Side-chain swaps in a minibinder against a bacterial polyketide cyclase

This site on a bacterial polyketide cyclase poses a problem of mixed chemistry. Aromatic and aliphatic side chains from a helical stretch lie beside strands and a loop that bring charged groups into the same surface, and a binder must accommodate both. The starting design is a 64-residue minibinder with three helices. All structures and outcomes here are predictions, with no measured affinities behind them.

Target sequence: MAHYRTTISSTWDAMTAFAYMADFSNAATWDPGVVTARQVSSSDVGLGTRFELLASFNGRQLPLTYEVTVFEPPRRVVLRAETDMVLSVDEITFSPSAQGCEVTYDADLRTRGWFKLTAPVIALLFKGIGTRARVGLERELNP

Starting binder sequence: SDKEEIEELIKELLKKVKKVLKEQGVENLEELMKSFEKGLKKIVKKNDPDEVLDFLAMVMSMTQ

Computed backbone of the complex, before any changes:
Amino acid sequence: MAHYRTTISSTWDAMTAFAYMADFSNAATWDPGVVTARQVSSSDVGLGTRFELLASFNGRQLPLTYEVTVFEPPRRVVLRAETDMVLSVDEITFSPSAQGCEVTYDADLRTRGWFKLTAPVIALLFKGIGTRARVGLERELNP
Amino acid sequence: SDKEEIEELIKELLKKVKKVLKEQGVENLEELMKSFEKGLKKIVKKNDPDEVLDFLAMVMSMTQ
């Protein structure tokens, strides 16, 4: 299992940061691995909302559909994507602070089936991805 | 063909993954890389070629 966790201070209040982060159509602005992101369900962002994120690797494009499985504004949102190869679970929590809020991003990536044979290497590589995404996220949370 | 494309991607991927992990200072790098290569070969044998190509591309992007 690959895991990455980081906490970023934001000048936004918790509700504003929550609304921005829970809307995963924003992910292309802070995650360099995401080329495009769009909502593919018809309702306002909430429990069960789905987003299609498109990643690009060596000219090959891979869609991942994330679904909101926990929606507890302004404190907590969980988004989950599952394919035959991987399970991705992103938990984002928001704690009020004197300067705005503290945003904690906790990302799990699990390989599935025969792909588990590569899990130790995936876990080591995943930390690098998290570090790069953190840079973009810190920028967006402190405009 | 898919088989030729997969073989070339595995060669390139092994090279890039080894470089990244070496820069991270990973212990037992040679043993880890042997296990990784063995795992990739099993994945190729047991899974649909399009899924294998998607997976290899995903792992390759993680080396960037």

Every swap is made in the binder. Each trial modifies and is compared with the baseline, the best design up to that point, which changes only where stated.

1. L21V, I43K, K46R and A57V together greatly reduce predicted binding. The shorter V21 only grazes target V121 and L124, K43 keeps target W114 but loses F115, R46 leaves W114, and V57 loses target F57. The binder shifts, bringing its E5 into a salt bridge with target R60. Thinner hydrophobic packing is a plausible cause, though no single swap can be blamed.

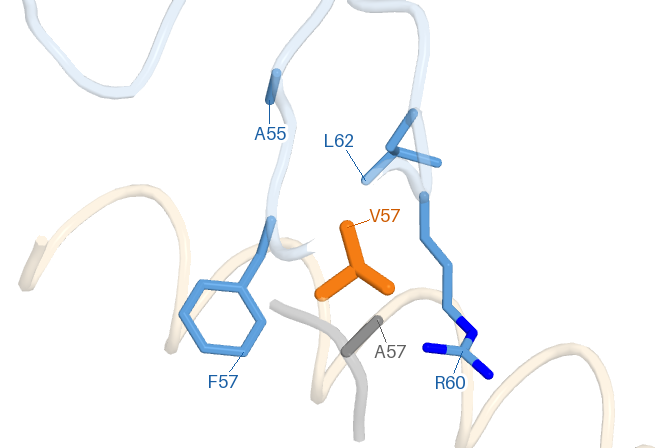
A57V beside target A55, F57, R60 and L62, with the old side chain gray, the new one orange and target residues blue. Dashes in these pictures mark polar contacts in a single prediction; the description keeps to bonds found in a majority of the models.

2. F55R makes the design far less likely to bind, by the model. In helix 3, the binder's F55 rests against target M85, F115 and T118. Arginine keeps M85 and forms a salt bridge with target D84, but gives up F115 and T118, and helix 2 loses contacts too. The ion pair apparently cannot repay the loss of the aromatic ring.

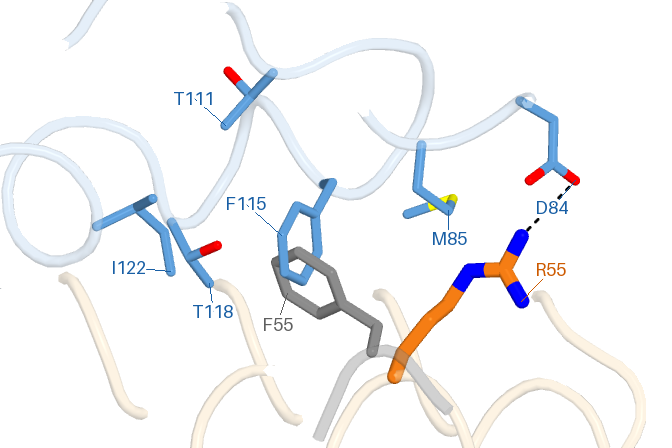
F55R with target D84, M85, T111, F115, T118 and I122.

3. With V20P, L21E, I43Y and Q64G, the design underperforms badly in silico. P20 and E21 abandon the helix 1 contacts with target V121, L124 and L125, G64 loses a backbone hydrogen bond to target R132, and the binder moves. Y43 still meets target W114 and F115. A proline within a helix and a charge facing a nonpolar patch are both likely liabilities.

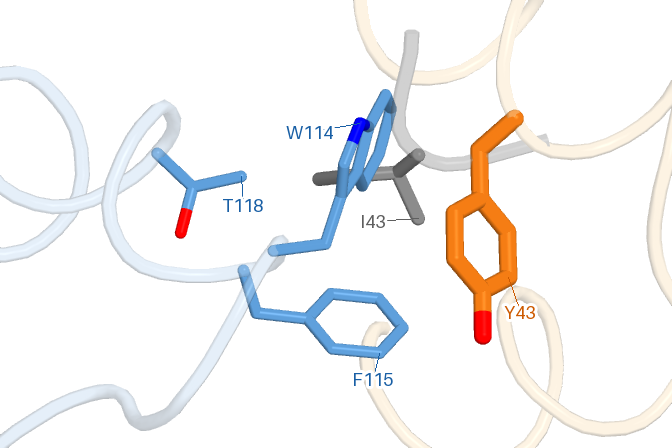
I43Y with target W114, F115 and T118.

4. L32Q leaves predicted binding essentially unchanged. The helix 2 leucine lies against target V121, whereas glutamine merely brushes P120, V121 and L124. This contact seems dispensable, perhaps because the binder's L21 and F36 also cover V121.

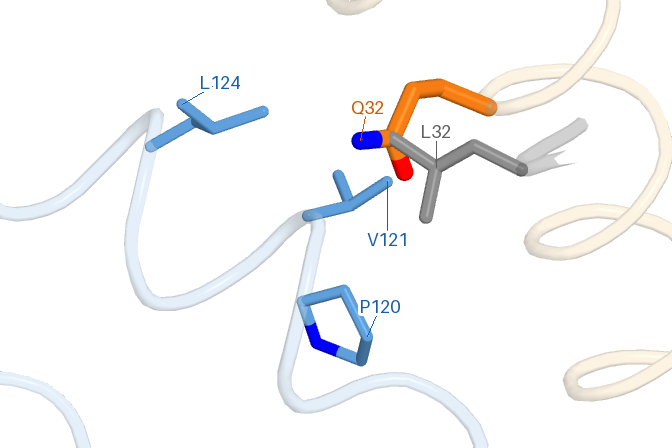
L32Q with target P120, V121 and L124.

5. V17M, V26I, K46R and A57V are jointly expected to hurt a great deal. M17 reaches target V121 and L125 more fully than valine, but the binder's V20 and L21 lose their respective contacts with L125 and V121. I26 leaves target L124, V57 again loses target F57, and R46 stays on target W114. The longer methionine may displace its neighbors, although it is not tested alone.

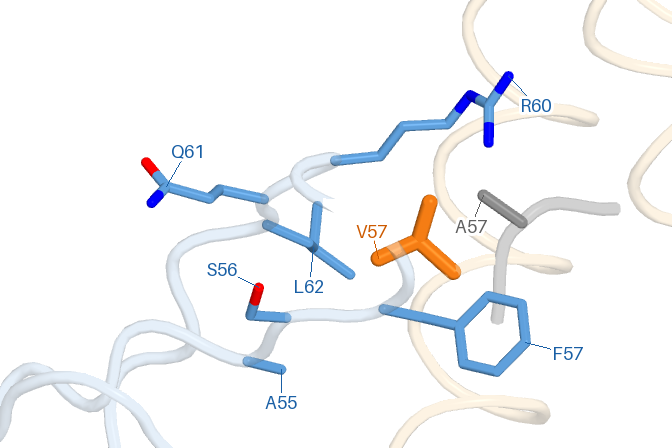
A57V with target A55, S56, F57, R60, Q61 and L62.

6. E51L improves predicted binding. The glutamate in helix 3 sits close to the like charge of target D84, while leucine settles against target D84, M85 and F115. The gain probably comes from both removing repulsion and adding nonpolar contact. This design becomes the baseline.

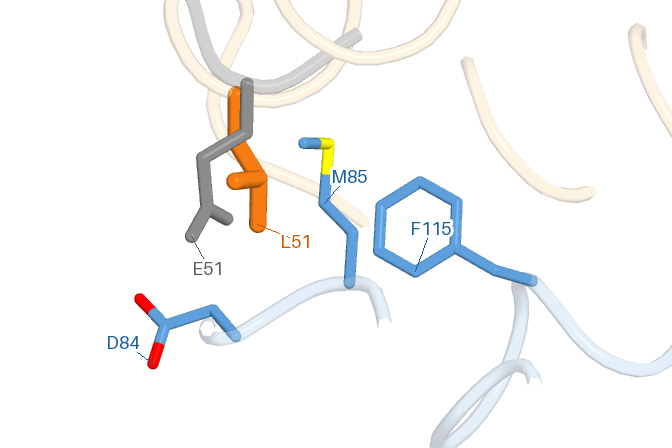
E51L with target D84, M85 and F115.

7. E12Q performs about as well as the baseline in silico. The helix 1 glutamate only skims target F57 and N58, and glutamine has no lasting contact, so the charge here appears to matter little.

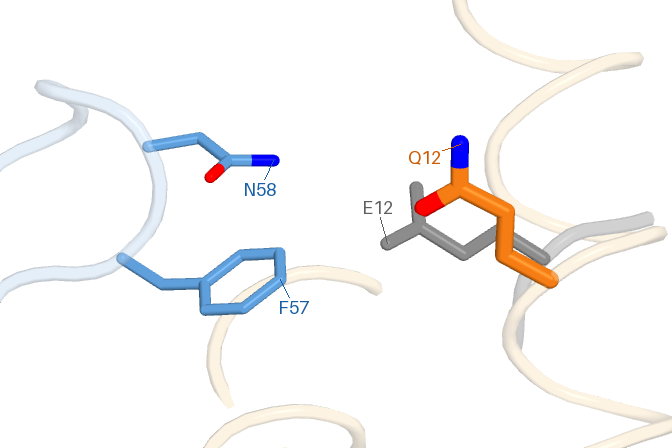
E12Q with target F57 and N58.

8. Combining L21F, L32V, V59F and M60T sharply reduces predicted binding. F21 adds target L125 to its contacts, and F59 spreads from target I122 onto T118, V121 and L125. Meanwhile V32 loses target V121, T60 loses target F57, and the binder's Q24, V26 and L40 let go of their partners. The new rings may prop apart surfaces that already fit.

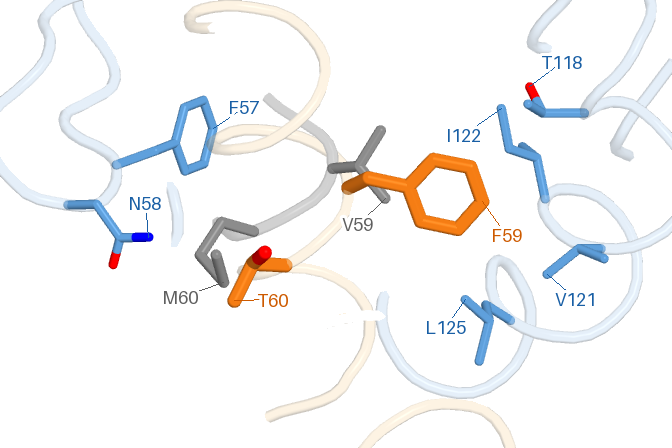
V59F and M60T with target F57, N58, T118, V121, I122 and L125.

9. V17F alone is expected to hurt substantially. The ring presses against target V121 and L125, which valine hardly reaches, and the binder's Q24 loses its hydrogen bond to the backbone of target L124. These contacts do not fully explain so large a drop. Together with the methionine in trial 5, the result suggests little room for bulk here.

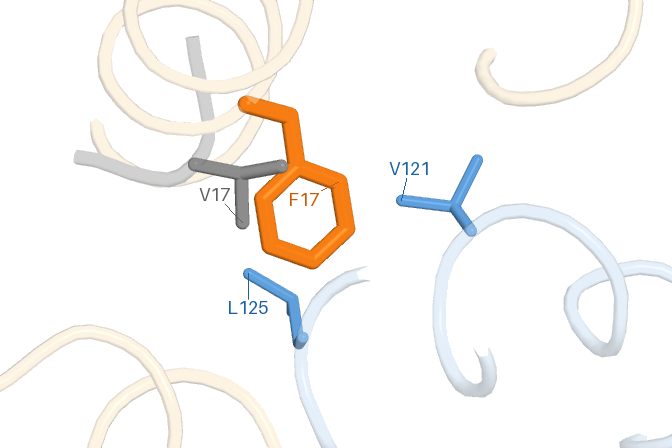
V17F with target V121 and L125.

10. The set E12R, L21F, F55M and A57N is much less likely to bind, by the model. No reliable placement of the binder emerges, so new contacts cannot be read. The swaps alter residues that meet target V121 and L124 (position 21), M85, F115 and T118 (55), and R60 and L62 (57). Losing the ring at 55 is one suspect, given trial 2.

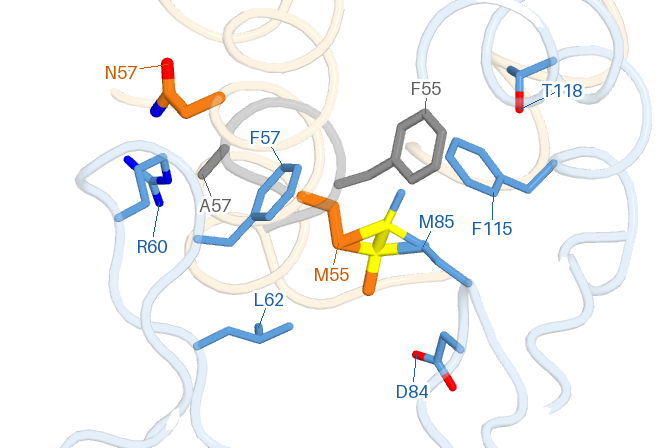
F55M and A57N with target F57, R60, L62, D84, M85, F115 and T118.

11. A57F makes no appreciable difference to predicted binding. The new ring keeps alanine's contacts with target R60 and L62 and adds the target's own F57, while the binder's L53 slips off R60. The gain and loss may cancel. Size alone therefore seems a poor explanation for the earlier results with valine or asparagine here.

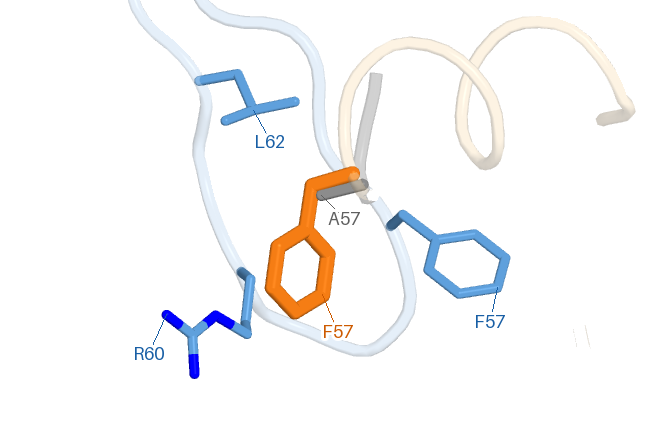
A57F with target F57, R60 and L62.

12. A design carrying E12L, K46Y, L51N and T63I underperforms in silico. N51 hydrogen-bonds to target D84 and keeps M85, but loses F115. Y46 and I63 retain their respective partners, target W114 and L125, and L12 remains peripheral. Reduced nonpolar contact at 51 would fit trial 6, although the other swaps may contribute.

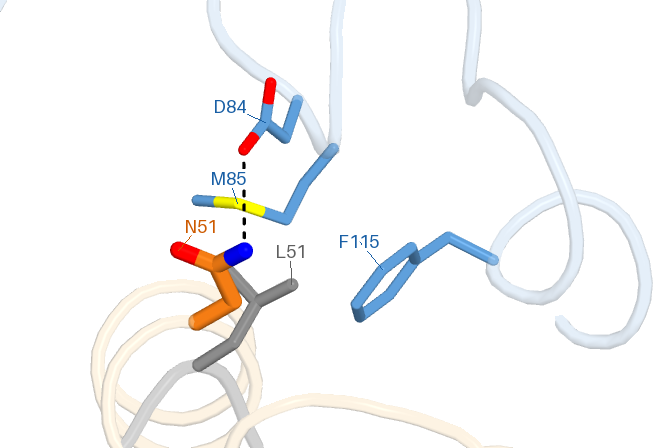
L51N with target D84, M85 and F115.

13. With E12N, predicted binding holds roughly steady. Asparagine gives up glutamate's faint contact with target F57 and N58. The hydrogen bond from the binder's Q24 to target L124 also disappears, which suggests that it is not essential.

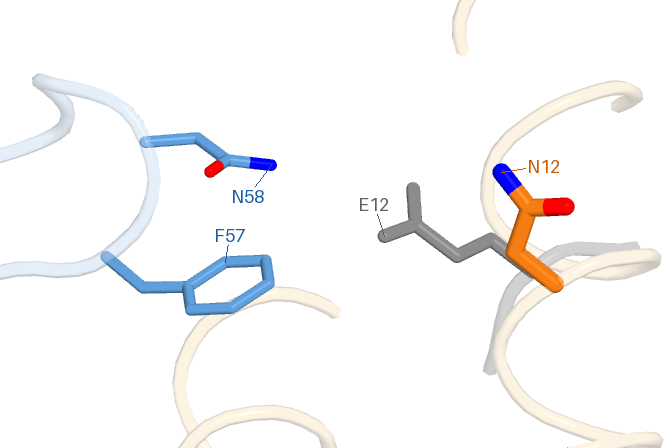
E12N with target F57 and N58.

14. N47V is expected neither to help nor to hurt much. In the loop after helix 2, valine keeps asparagine's contact with target F115 and adds W114. That may offer little because the binder's K42, I43 and K46 already surround this tryptophan.

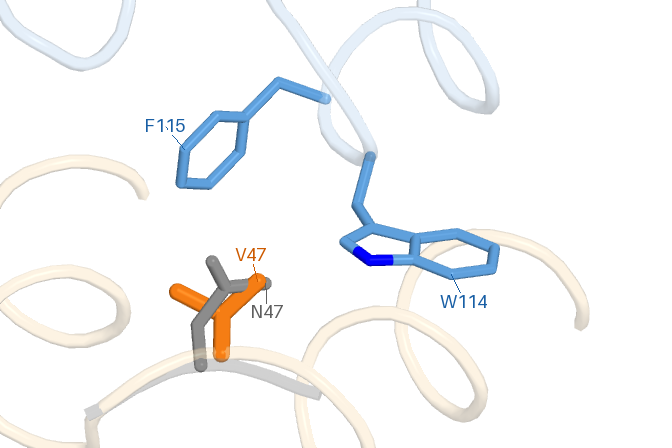
N47V with target W114 and F115.

15. Predicted binding falls steeply with V26F, K46F, L51Q and M62E. The binder's M62 lies among target I122, L125, F126 and I129; glutamate retains only I129 and the backbone hydrogen bond to target R132. F26 and F46 stay with target L124 and W114, respectively, and Q51 keeps target M85 and F115 but loses D84. A carboxylate at so oily a spot is the likeliest cause, though it is not isolated.

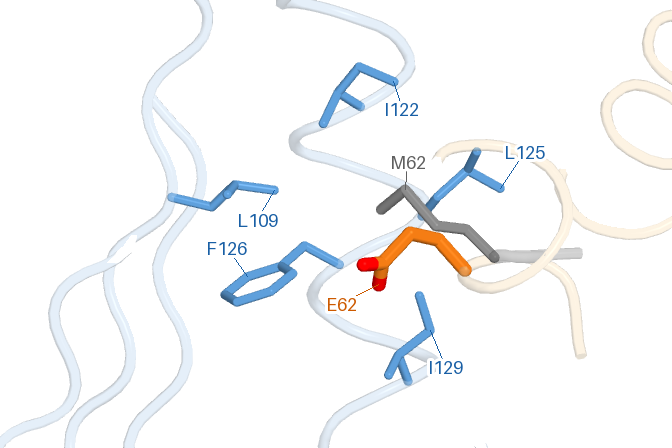
M62E with target L109, I122, L125, F126 and I129.

16. L53A is about as likely to bind as the baseline, by the model. Leucine leans on target R60, which alanine scarcely reaches. This packing seems to add little, perhaps because the binder's D54 already pairs with that arginine.

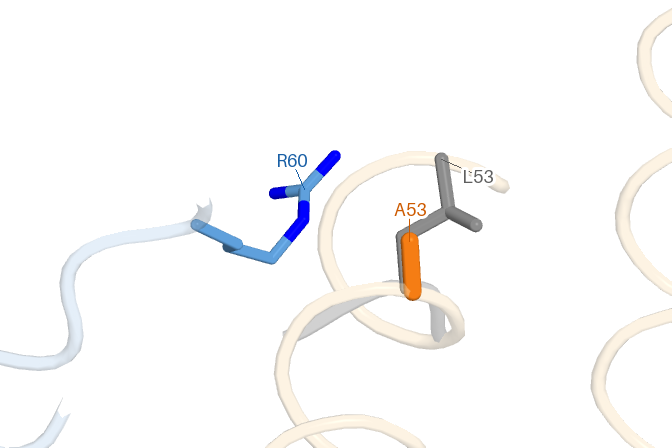
L53A with target R60.

17. F36Q, K42Y, F55I and V59T together underperform by a wide margin in silico. The binder again has no dependable modelled position. In the baseline, F36 meets target T118 and V121, K42 meets target W114 and L117, F55 meets target M85, F115 and T118, and V59 meets target I122. Removing both rings and adding polar groups plausibly weakens this hydrophobic center.

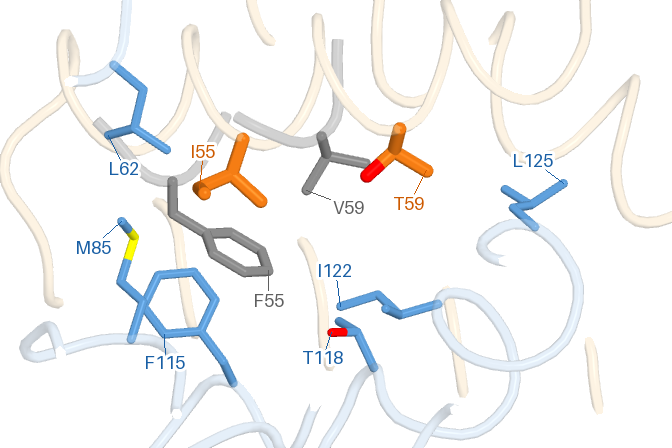
F55I and V59T with target L62, M85, F115, T118, I122 and L125.

18. With K18R, Q24M, S61I and T63A, the design outperforms the baseline in silico. I61 lies across target strand residues A55, S56 and F57, where serine has no stable contact. M24 trades a hydrogen bond for packing against target L124, A63 keeps target L125, and position 18 still makes no lasting contact. The binder's L9 also gains target F57, and its D50 forms a salt bridge with target R60. Broader nonpolar coverage is a reasonable explanation, but the credit belongs to the set. All four swaps are kept.

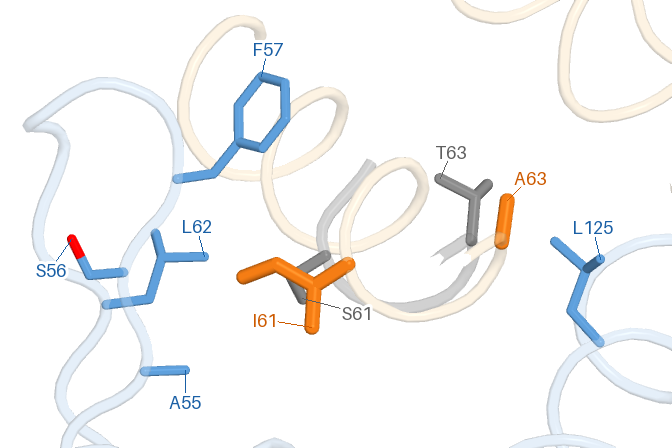
S61I and T63A with target A55, S56, F57, L62 and L125.

The best design overall is that of trial 18, which carries K18R, Q24M, E51L, S61I and T63A. Its interface is modelled with confidence, and its predicted binding is much improved over the start.

Final binder sequence: SDKEEIEELIKELLKKVRKVLKEMGVENLEELMKSFEKGLKKIVKKNDPDLVLDFLAMVMIMAQ

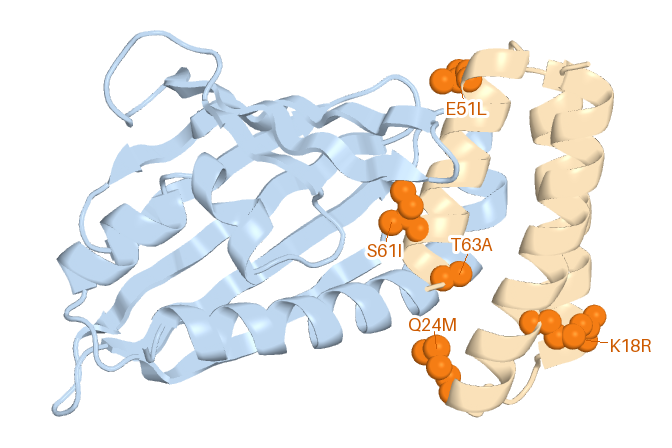
The final complex, with the target pale blue, the binder pale orange and side chains that differ from the start as orange spheres.

For this target, the predictions favor a closely fitted hydrophobic face centered on binder helix 3. Single swaps give the clearest support to an aromatic ring at 55, against target M85, F115 and T118, and to leucine rather than an acid at 51, beside target D84. Combined swaps point less firmly to methionine at 62 among target I122, L125, F126 and I129, isoleucine at 61 on the target strand, and nonpolar residues at 20, 21, 24, 36, 43 and 59 along the target's helical stretch. The favored design pairs binder D50 and D54 with target R60, although neither aspartate is varied.

Binder positions 12, 32, 47, 53 and 57 tolerate the single swaps tried, without gain. The predictions argue against bulk at 17 and, more tentatively, against large rings at 21 and 59, proline in helix 1, and charges at 21 or 62. They also disfavor giving up well-placed nonpolar packing for a salt bridge or hydrogen bond to target D84.